# Side-chain edits in a minibinder against a Saccharopolyspora MarR regulator

The target is a MarR family DNA-binding transcriptional regulator from Saccharopolyspora.

Target sequence: MAAGDVAASPPLTRTLARAARAVTASVEQVVRPEGLTFDQWLVVETLAAEGSLAMAELGERTMITGPTLTRLVDRLVTTALVYREVDPADRRKVMVHLSRRGEALHRAVAPKVAEVEQHLLGGLKRAGAVLEALEGMAER

Starting minibinder sequence: MTRREKREEILRRVVARLPGLSEGQIRRLRRIIGYLIFLGMSAEEALRYYGDVPNSEAVLAAMREALEEVEREEAA

Predicted complex (target, then binder):
């Protein structure tokens, strides 16, 4: 009796994970010279596009877990890119703000990231439909 | 209104002026309008820095008009 081989299928999960890592690496090549990891860039970009956020909201928008997010924000505070403020309306809420230095960094870096993203999307047939499908999947 | 609410209202008016935007284009516009509201960028600056958008003159006009309308209503 011969041992059977199981042919590898292109599973959704592995395909998405590999694509995400490749995209993240491409963006990281752009942000790393500025002293940022991808996750630090994601925090900066989220604050730039969404405005100041409570830590819980920032975690929801970035999908970074609480302890990891706390460490990322601590590093961004140390480099003066963000700052914390207790919400005057709710003292249990800690708000995270981009500093002026953080805003300047975002202004310098965001166009470079946008170029990378446009290049990656330009390589996709039906990029709009692909993005819609992925967003629909994430919203379930 | 909060600045986040202002962003969403401006976005709604821009989308109303621009037929046929995809969901991806709307997400990009939301980000760009966020830069106007939260970073103080001009509409022209935000569009130039953050990529080519089809019909950029129409988009710019829609953004300027929506921003003016919302700001006028806040002042009233």
């Amino acid at each position: 009796m011969a041992a059977g081989d199981v042919a590898a299928s292109p599973p959704l999960t592995r395909t998405l994970a590999r694509a995400a890592r490749a995209v993240t690496a491409s963006v990281e090549q752009v942000v790393r010279p500025e002293g940022l990891t991808f996750d630090q860039w994601l925090v900066v970009e989220t604050l730039a596009a969404e405005g100041s956020l409570a830590m819980a909201e920032l975690g929801e928008r970035t999908m970074i877990t609480g302890p990891t997010l706390t460490r990322l924000v601590d590093r961004l505070v140390t480099t003066a890119l963000v700052y914390r403020e207790v919400d005057p309306a709710d003292r249990r809420k800690v708000m995270v703000h981009l500093s002026r230095r953080g805003e300047a960094l975002h202004r310098a870096v965001a166009p470079k990231v946008a170029e990378v993203e446009q290049h990656l999307l330009g390589g996709l047939k039906r990029a709009g439909a692909v993005l819609e499908a992925l967003e629909g999947m994430a919203e379930r | 209104m909060t600045r986040r609410e202002k962003r969403e209202e401006i976005l709604r008016r821009v989308v109303a002026r621009l037929p046929g935007l995809s969901e991806g284009q709307i997400r990009r516009l939301r980000r760009i309008i966020g830069y106007l509201i939260f970073l103080g960028m001009s509409a022209e600056e935000a569009l130039r820095y953050y990529g080519d958008v089809p019909n950029s003159e129409a988009v710019l006009a829609a953004m300027r008009e929506a921003l003016e309308e919302v700001e006028r209503e806040e002042a009233a």

Every structure and outcome here reflects a computational prediction of the interface, not a laboratory measurement.

(1) Arg4→Tyr, in the binder's first helix, is estimated to diminish binding. Arg4 hydrogen-bonds to the backbone of target Ser52, although it lies near the like-charged target Arg61. Tyrosine removes that charge but cannot be placed reliably, which suggests that the arginine's hydrogen bond outweighs any repulsion. The starting design remains the parent sequence, on which the next round builds.

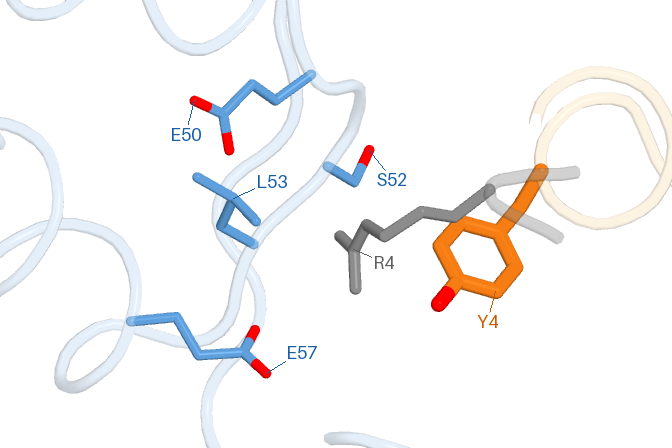
Arg4→Tyr beside target Glu50, Ser52, Leu53 and Glu57, with the old side chain gray, the new one orange and target residues blue. In every panel, a dashed line is a polar contact in that particular model; the text goes by what most predictions agree on, which may be fewer bonds.

(2) With Phe38→Asp and Leu39→Glu in helix 2 and Tyr50→Phe in helix 3, predicted affinity falls sharply. Binder Phe38 rests against target Ala49, Glu50 and Gly51, and Leu39 against target Ala48, Glu103 and His106, while binder Tyr50 is peripheral. Putting carboxylates beside two target glutamates plausibly trades nonpolar packing for repulsion, although no edit is isolated. None is kept.

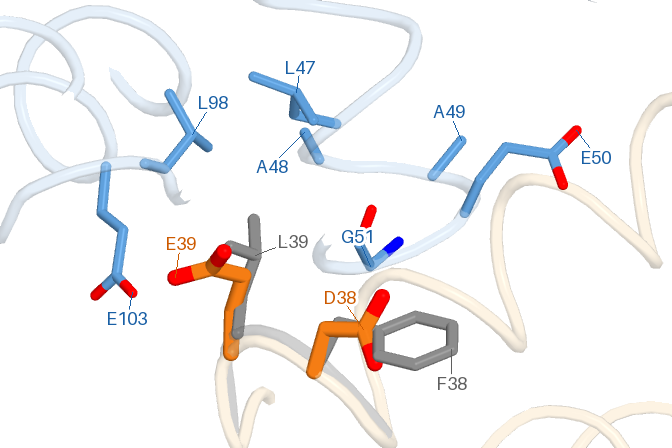
Leu39→Glu and Phe38→Asp, overlaid on the parent pose near target Ala48, Ala49, Glu50 and Glu103.

(3) The binder is altered by Met41→Tyr, in the loop after helix 2, and Tyr50→Leu, and its modelled grip tightens. Met41 only grazes target Arg107, whereas tyrosine lies against it and hydrogen-bonds to target His106. Binder position 50 goes from marginal contact to none that persists. The new ring, offering a flat face and a polar tip, is the likelier contributor, but the edits are not separated. Both enter the parent sequence.

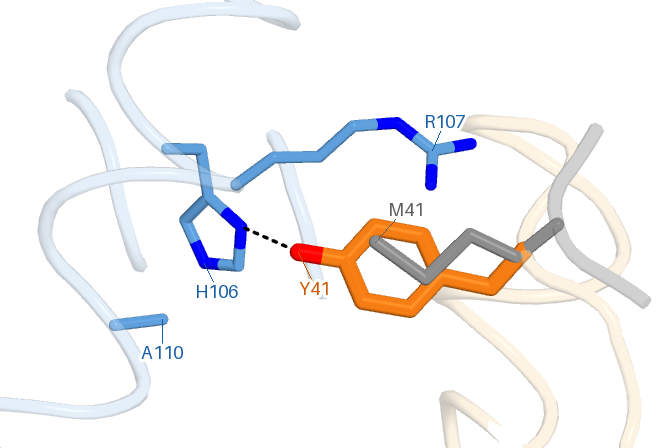
Met41→Tyr beside target His106, Arg107 and Ala110.

(4) The computed effect of Tyr35→Leu in helix 2 with Tyr49→Val in helix 3 is strongly unfavorable for binding. Binder Tyr35 hydrogen-bonds to target Glu45 and sits against target Ala48, Ala49 and His106; binder Tyr49 covers target Ala110, Pro111 and Ala114. Leucine cannot supply the hydrogen bond, and both replacements are smaller, but this round cannot apportion the loss. The pair is discarded.

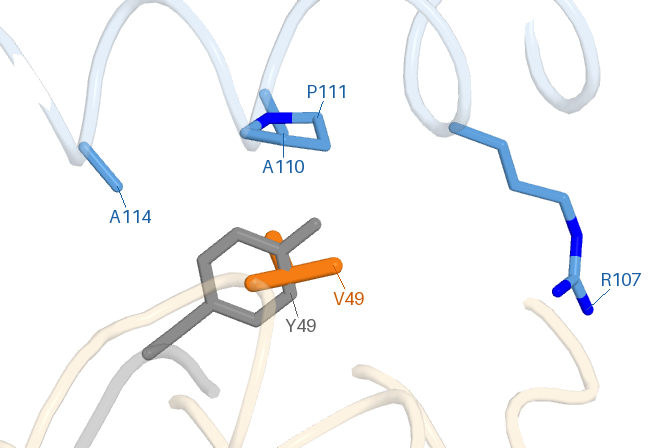
Tyr49→Val, overlaid on the parent pose near target Ala110, Pro111 and Ala114.

(5) Incorporating Arg4→Tyr, Arg7→Lys and Tyr41→Ala is expected to reduce affinity greatly. The two helix 1 arginines hydrogen-bond to the target backbone at Ala49, Glu50 and Ser52, and Arg7 also forms a salt bridge with target Glu50. Lysine keeps the charge without arginine's forked hydrogen-bonding group, and alanine removes the ring that meets target His106 and Arg107. These losses probably compound the cost of Arg4→Tyr seen in round 1. The parent sequence stands.

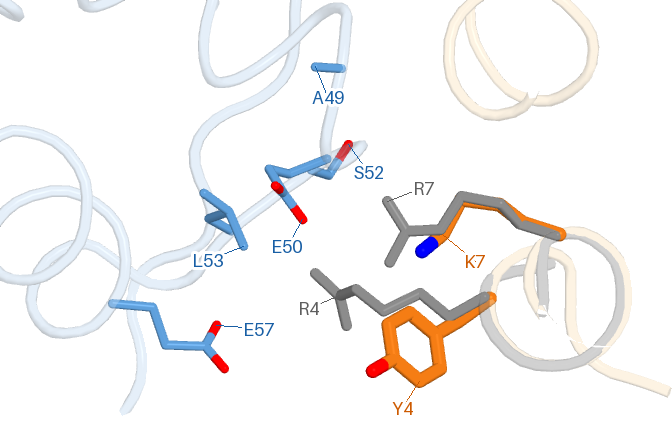
Arg4→Tyr and Arg7→Lys, overlaid on the parent pose near target Ala49, Glu50 and Ser52.

(6) The binding prediction for Arg27→Lys in helix 2, Gly40→Gln in the following loop and Tyr49→Gln is a large loss. Arg27 forms a salt bridge with target Glu135, Gly40 brushes target Arg107, and binder Tyr49 covers the nonpolar patch around target Pro111. A shorter cation, a less flexible loop or an amide on that patch could each be responsible. No edit is retained.

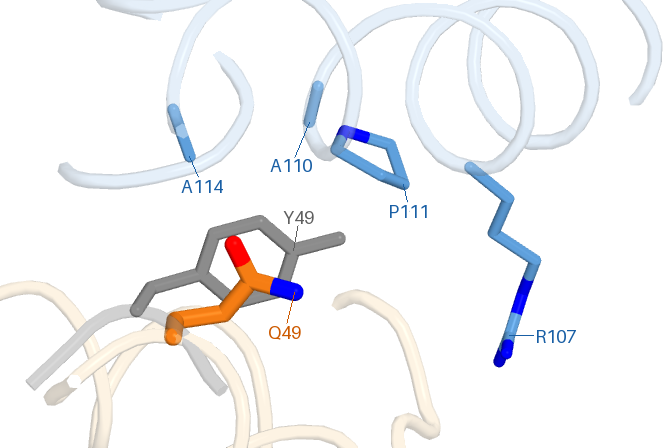
Tyr49→Gln, overlaid on the parent pose near target Ala110, Pro111 and Ala114.

(7) Phe38→Leu, together with Glu45→Ile in the binder's helix 3, is estimated to diminish binding severely. Leucine lacks the broad ring that Phe38 lays over target Ala49 to Gly51, and isoleucine cannot reproduce the salt bridge from binder Glu45 to target Arg107. Either loss may matter, and the variant's placement is too uncertain to distinguish them. Both edits are dropped.

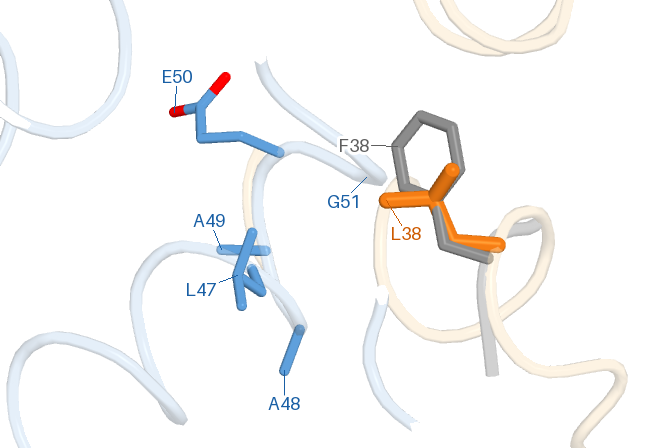
Phe38→Leu, overlaid on the parent pose near target Ala49, Glu50 and Gly51.

(8) With the loop edits Gly40→Asp and Tyr41→Glu, predicted affinity drops steeply. Acidic residues might seem suited to the nearby target Arg107, but they displace a flexible glycine and the tyrosine that engages both Arg107 and target His106. Ring packing or loop shape appears to count for more here than added negative charge. The parent sequence is unchanged.

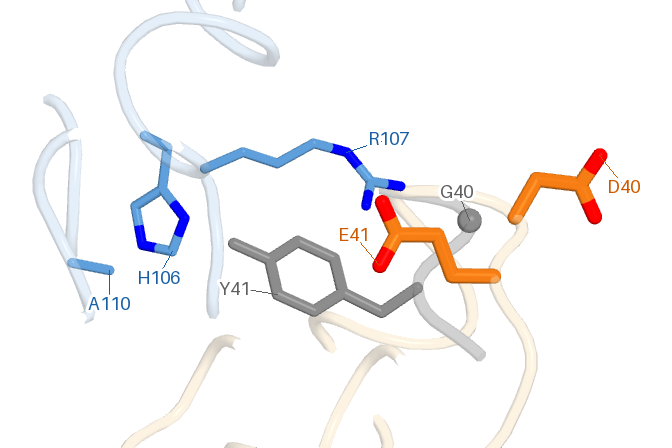
Tyr41→Glu and Gly40→Asp, overlaid on the parent pose near target His106 and Arg107.

(9) The binder is altered by Phe38→Leu, Leu39→Ser and, in helix 3, Arg48→Ser, and its modelled grip loosens greatly. Leu39 nestles against target Ala48, Glu103 and His106, with its backbone hydrogen-bonded to target Arg107, while binder Arg48 leans on target Pro111. The small polar serines, combined with the missing Phe38 ring, presumably leave too little packing surface. All three edits are set aside.

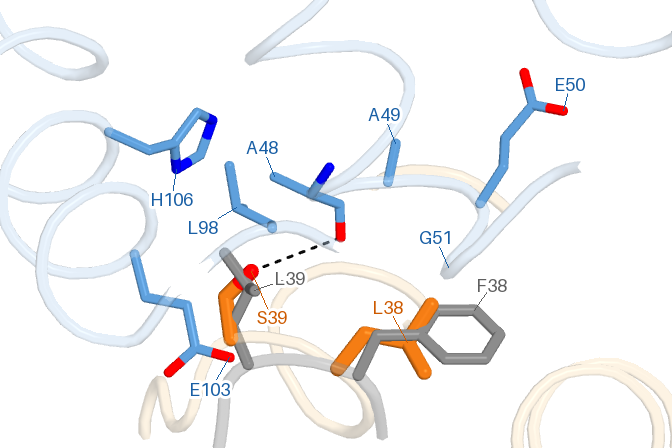
Phe38→Leu and Leu39→Ser beside target Ala48, Ala49, Glu103 and His106.

(10) The computed effect of Leu39→Val is favorable for binding. Valine keeps contact with target Ala48 and Glu103 and now rests against target Arg107, though without the earlier backbone hydrogen bond or the contact with target His106. Meanwhile binder Tyr41 settles against His106, and binder Arg27 reaches target Glu139. A shorter side chain that is still nonpolar may let its neighbors seat more closely. Val39 joins the parent sequence.

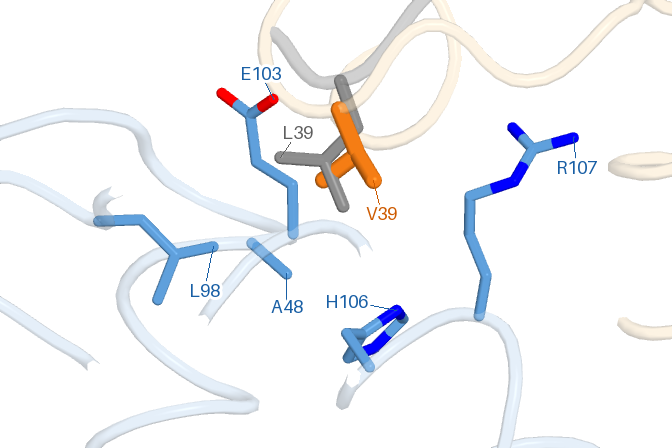
Leu39→Val among target Ala48, Leu98, Glu103, His106 and Arg107.

(11) Incorporating Phe38→Leu and Glu45→Trp into the binder is expected to reduce affinity greatly. As in round 7, the ring over target Ala49 to Gly51 and the salt bridge to target Arg107 are removed together, and tryptophan's bulk apparently does not compensate. Phe38→Leu repeatedly accompanies large losses, but always alongside other edits. Neither edit is adopted.

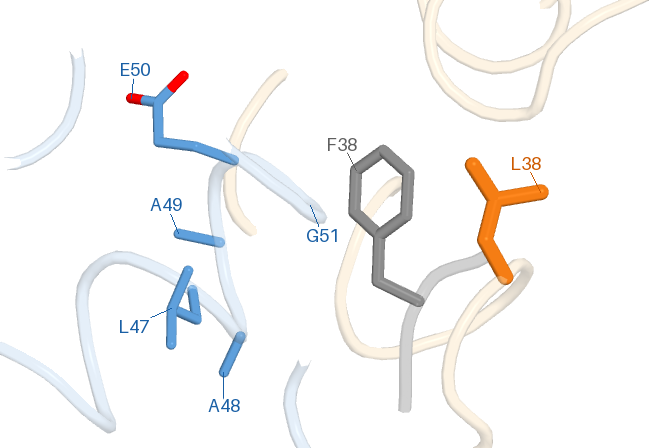
Phe38→Leu, overlaid on the parent pose beside target Leu47 through Gly51.

(12) The binding prediction for Ala61→Arg, in helix 4, is essentially no change. Neither side chain makes lasting contact with the target. Elsewhere, binder Arg27 leaves target Glu139 and binder Arg28 loses a salt bridge to target Glu135, which suggests that these particular contacts contribute little. The parent sequence keeps Ala61.

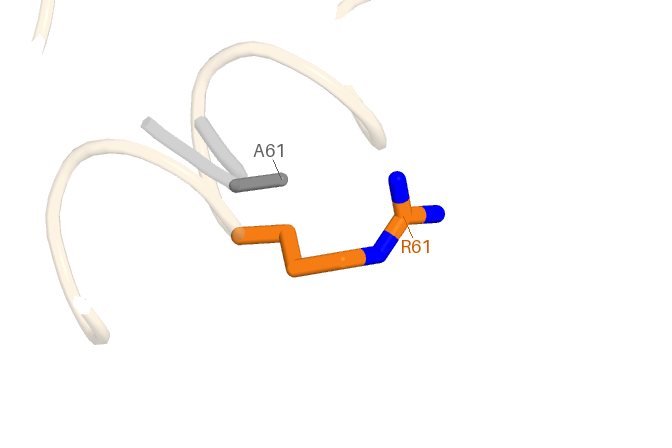
Ala61→Arg, with no target residue near enough to be drawn.

(13) Arg30→Leu in helix 2, together with the binder edit Glu45→Gln, is estimated to diminish binding severely. Arg30 only skims target Ala49, whereas binder Glu45 pairs with target Arg107. Glutamine preserves size but not charge, so the lost salt bridge is one plausible cause; replacing a charged residue with leucine at the interface's edge is another. The parent sequence stands.

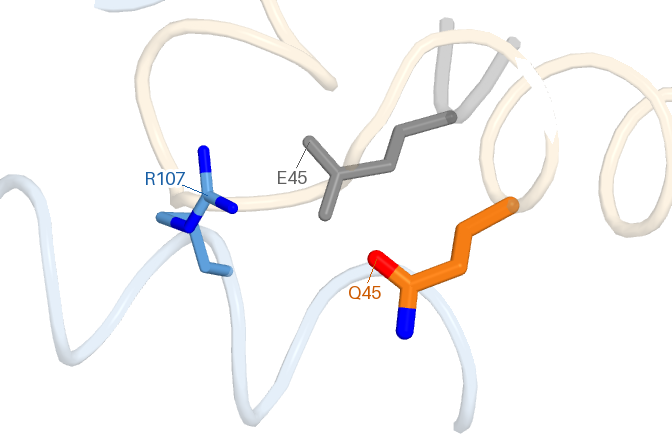
Binder Glu45→Gln, overlaid on the parent pose near target Arg107.

(14) With Arg48→Leu in helix 3, predicted affinity rises. In the current parent sequence, the arginine makes only glancing contact with target Pro111 and Gln118. Leucine fits against Pro111, and its backbone hydrogen-bonds to Gln118. A compact nonpolar side chain probably suits the proline ring better, even though binder Ser22 loses a hydrogen bond to target Glu132 and binder Arg27 its contact with target Glu139. Leu48 is carried forward.

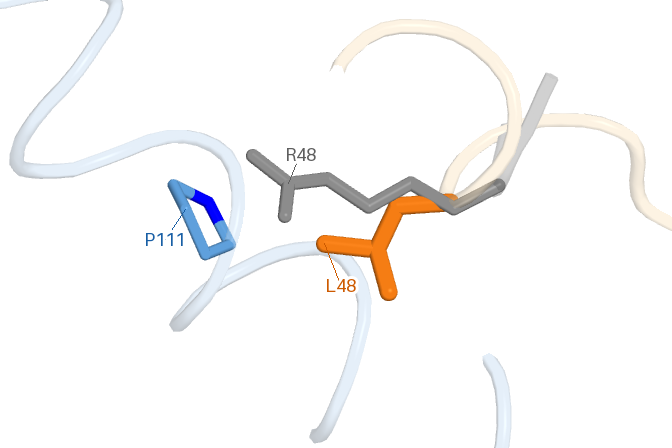
Arg48→Leu beside target Pro111.

(15) The binder is altered by Arg28→Asn and Arg31→Asn, both in helix 2, and its modelled grip becomes far looser. These arginines form salt bridges with target Glu135 and target Glu45, respectively. Asparagine is short and neutral, so the result suggests that this acidic surface favors long, positive partners at one or both positions. The arginines stay.

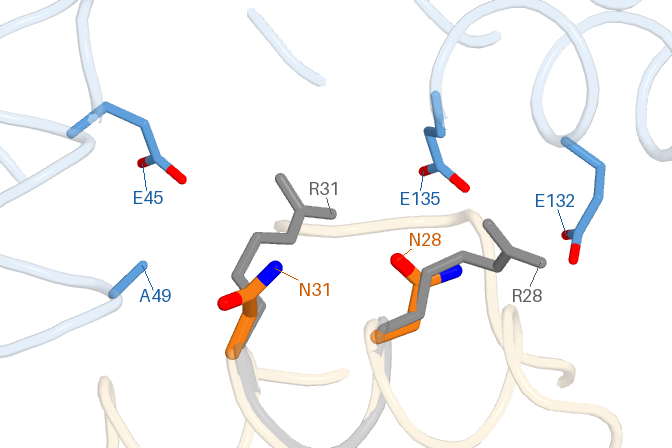
Arg31→Asn and Arg28→Asn, overlaid on the parent pose near target Glu45, Glu132 and Glu135.

(16) The computed effect of Phe38→Pro with Leu48→Ile is strongly unfavorable for binding. Proline removes the aromatic contact with target Ala48 to Gly51 and, lacking a backbone amide hydrogen, may distort helix 2. Isoleucine changes the shape presented to target Pro111; it looks the milder edit, but is not tested alone. Neither is kept.

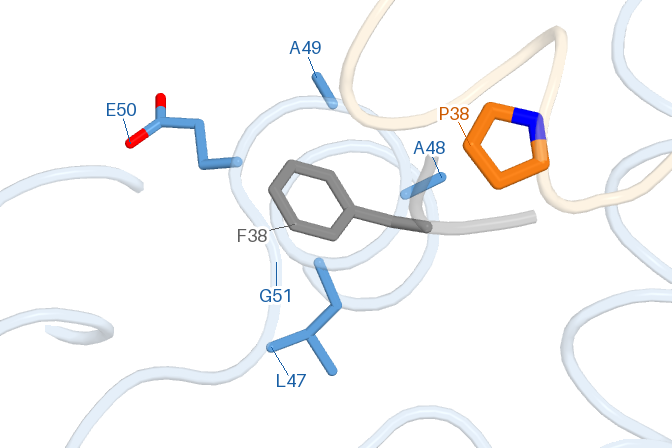
Phe38→Pro, overlaid on the parent pose near target Ala48, Ala49, Glu50 and Gly51.

(17) Incorporating Arg28→His and Tyr35→Gln is expected to reduce affinity greatly. Histidine, mostly neutral, is a poor substitute in the salt bridge to target Glu135. Glutamine can donate a hydrogen bond, but may neither reach target Glu45 nor cover target Ala48, Ala49 and His106 as tyrosine does. Together with round 4, this implicates Tyr35 without isolating it. The parent sequence is unchanged.

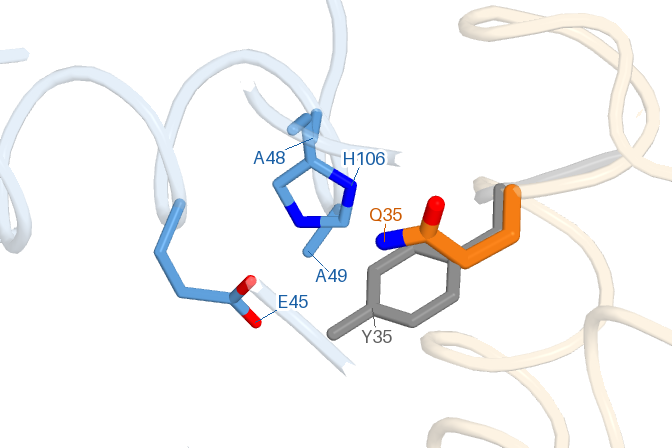
Tyr35→Gln, overlaid on the parent pose near target Glu45, Ala48, Ala49 and His106.

(18) The binding prediction for Arg3→Lys in helix 1, Arg30→Lys and Tyr49→Val is a gain. Neither lysine holds a target contact. Valine stays against target Ala110 and exchanges target Ala114 for Pro111. The backbone of binder Gly24 gains a hydrogen bond to target Glu132, and binder Arg31 a salt bridge to target Glu50, perhaps through a small shift in seating. No single edit can be credited, but valine's tolerance here points to Tyr35→Leu as the likelier problem in round 4. All three enter the parent sequence.

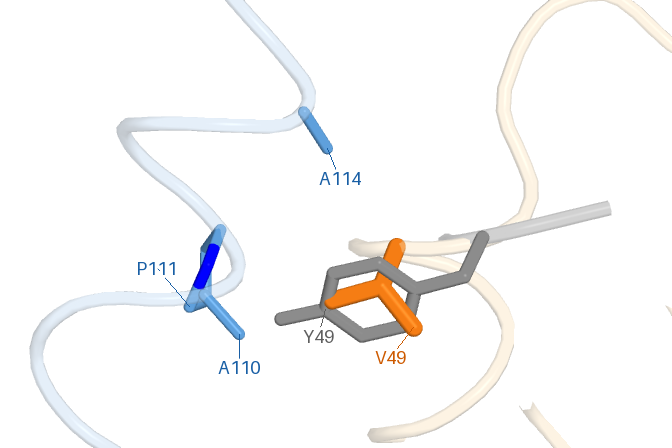
Tyr49→Val beside target Ala110, Pro111 and Ala114.

(19) The binder edits Tyr41→Met and Glu45→Gln are estimated to diminish binding. Methionine still lies against target Arg107 but lacks tyrosine's hydrogen bonds and packing with target His106. Glutamine reduces the Arg107 salt bridge to a faint contact, and the backbone of binder Gly40 loses its hydrogen bond to the same residue. The decline probably reflects this thinner polar network, and neither edit is retained.

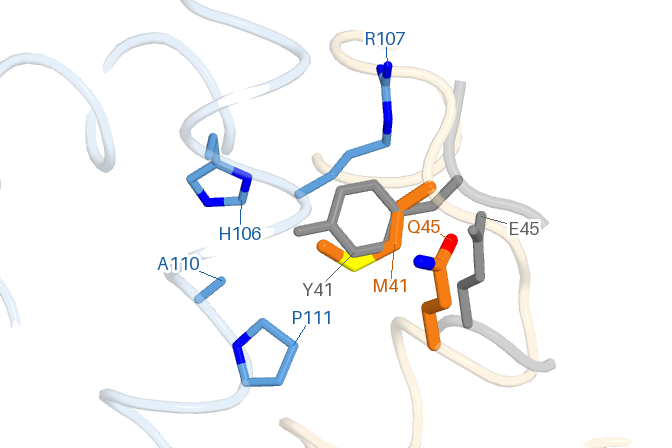
Binder Tyr41→Met and Glu45→Gln beside target His106, Arg107, Ala110 and Pro111.

The best design overall is the parent sequence established in round 18, which carries Arg3→Lys, Arg30→Lys, Leu39→Val, Met41→Tyr, Arg48→Leu, Tyr49→Val and Tyr50→Leu. It is predicted to bind far better than the starting design, and its interface is modelled with confidence.

Final sequence: MTKREKREEILRRVVARLPGLSEGQIRRLKRIIGYLIFVGYSAEEALLVLGDVPNSEAVLAAMREALEEVEREEAA

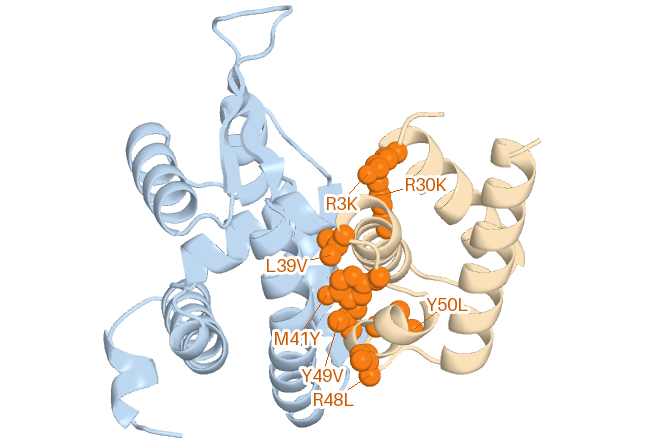
The final complex, with the target pale blue, the binder pale orange and side chains that differ from the start as orange spheres.

The predictions favor a binder centered on helix 2 and the loop after it. Tyr35 offers a ring to target Ala48, Ala49 and His106 and a hydrogen bond to target Glu45, Phe38 covers target Ala49 to Gly51, and Tyr41 engages target His106 and Arg107. Support for these aromatics comes from combined edits. Single edits support the small, nonpolar Val39 against target Ala48 and Glu103, and Leu48 against target Pro111, on a patch that also accommodates binder Val49.

Around this center, the predictions favor long, complementary polar side chains: Arg4 and Arg7 toward the target backbone from Ala49 to Ser52, Arg27 toward target Glu132, Glu135 and Glu139, Arg31 toward target Glu45 and Glu50, and the binder's own Glu45 toward target Arg107. They disfavor tyrosine at binder position 4, as well as combinations that remove the central aromatics, put acidic residues at binder positions 38 to 41, introduce proline at 38, or neutralize the salt-bridging side chains.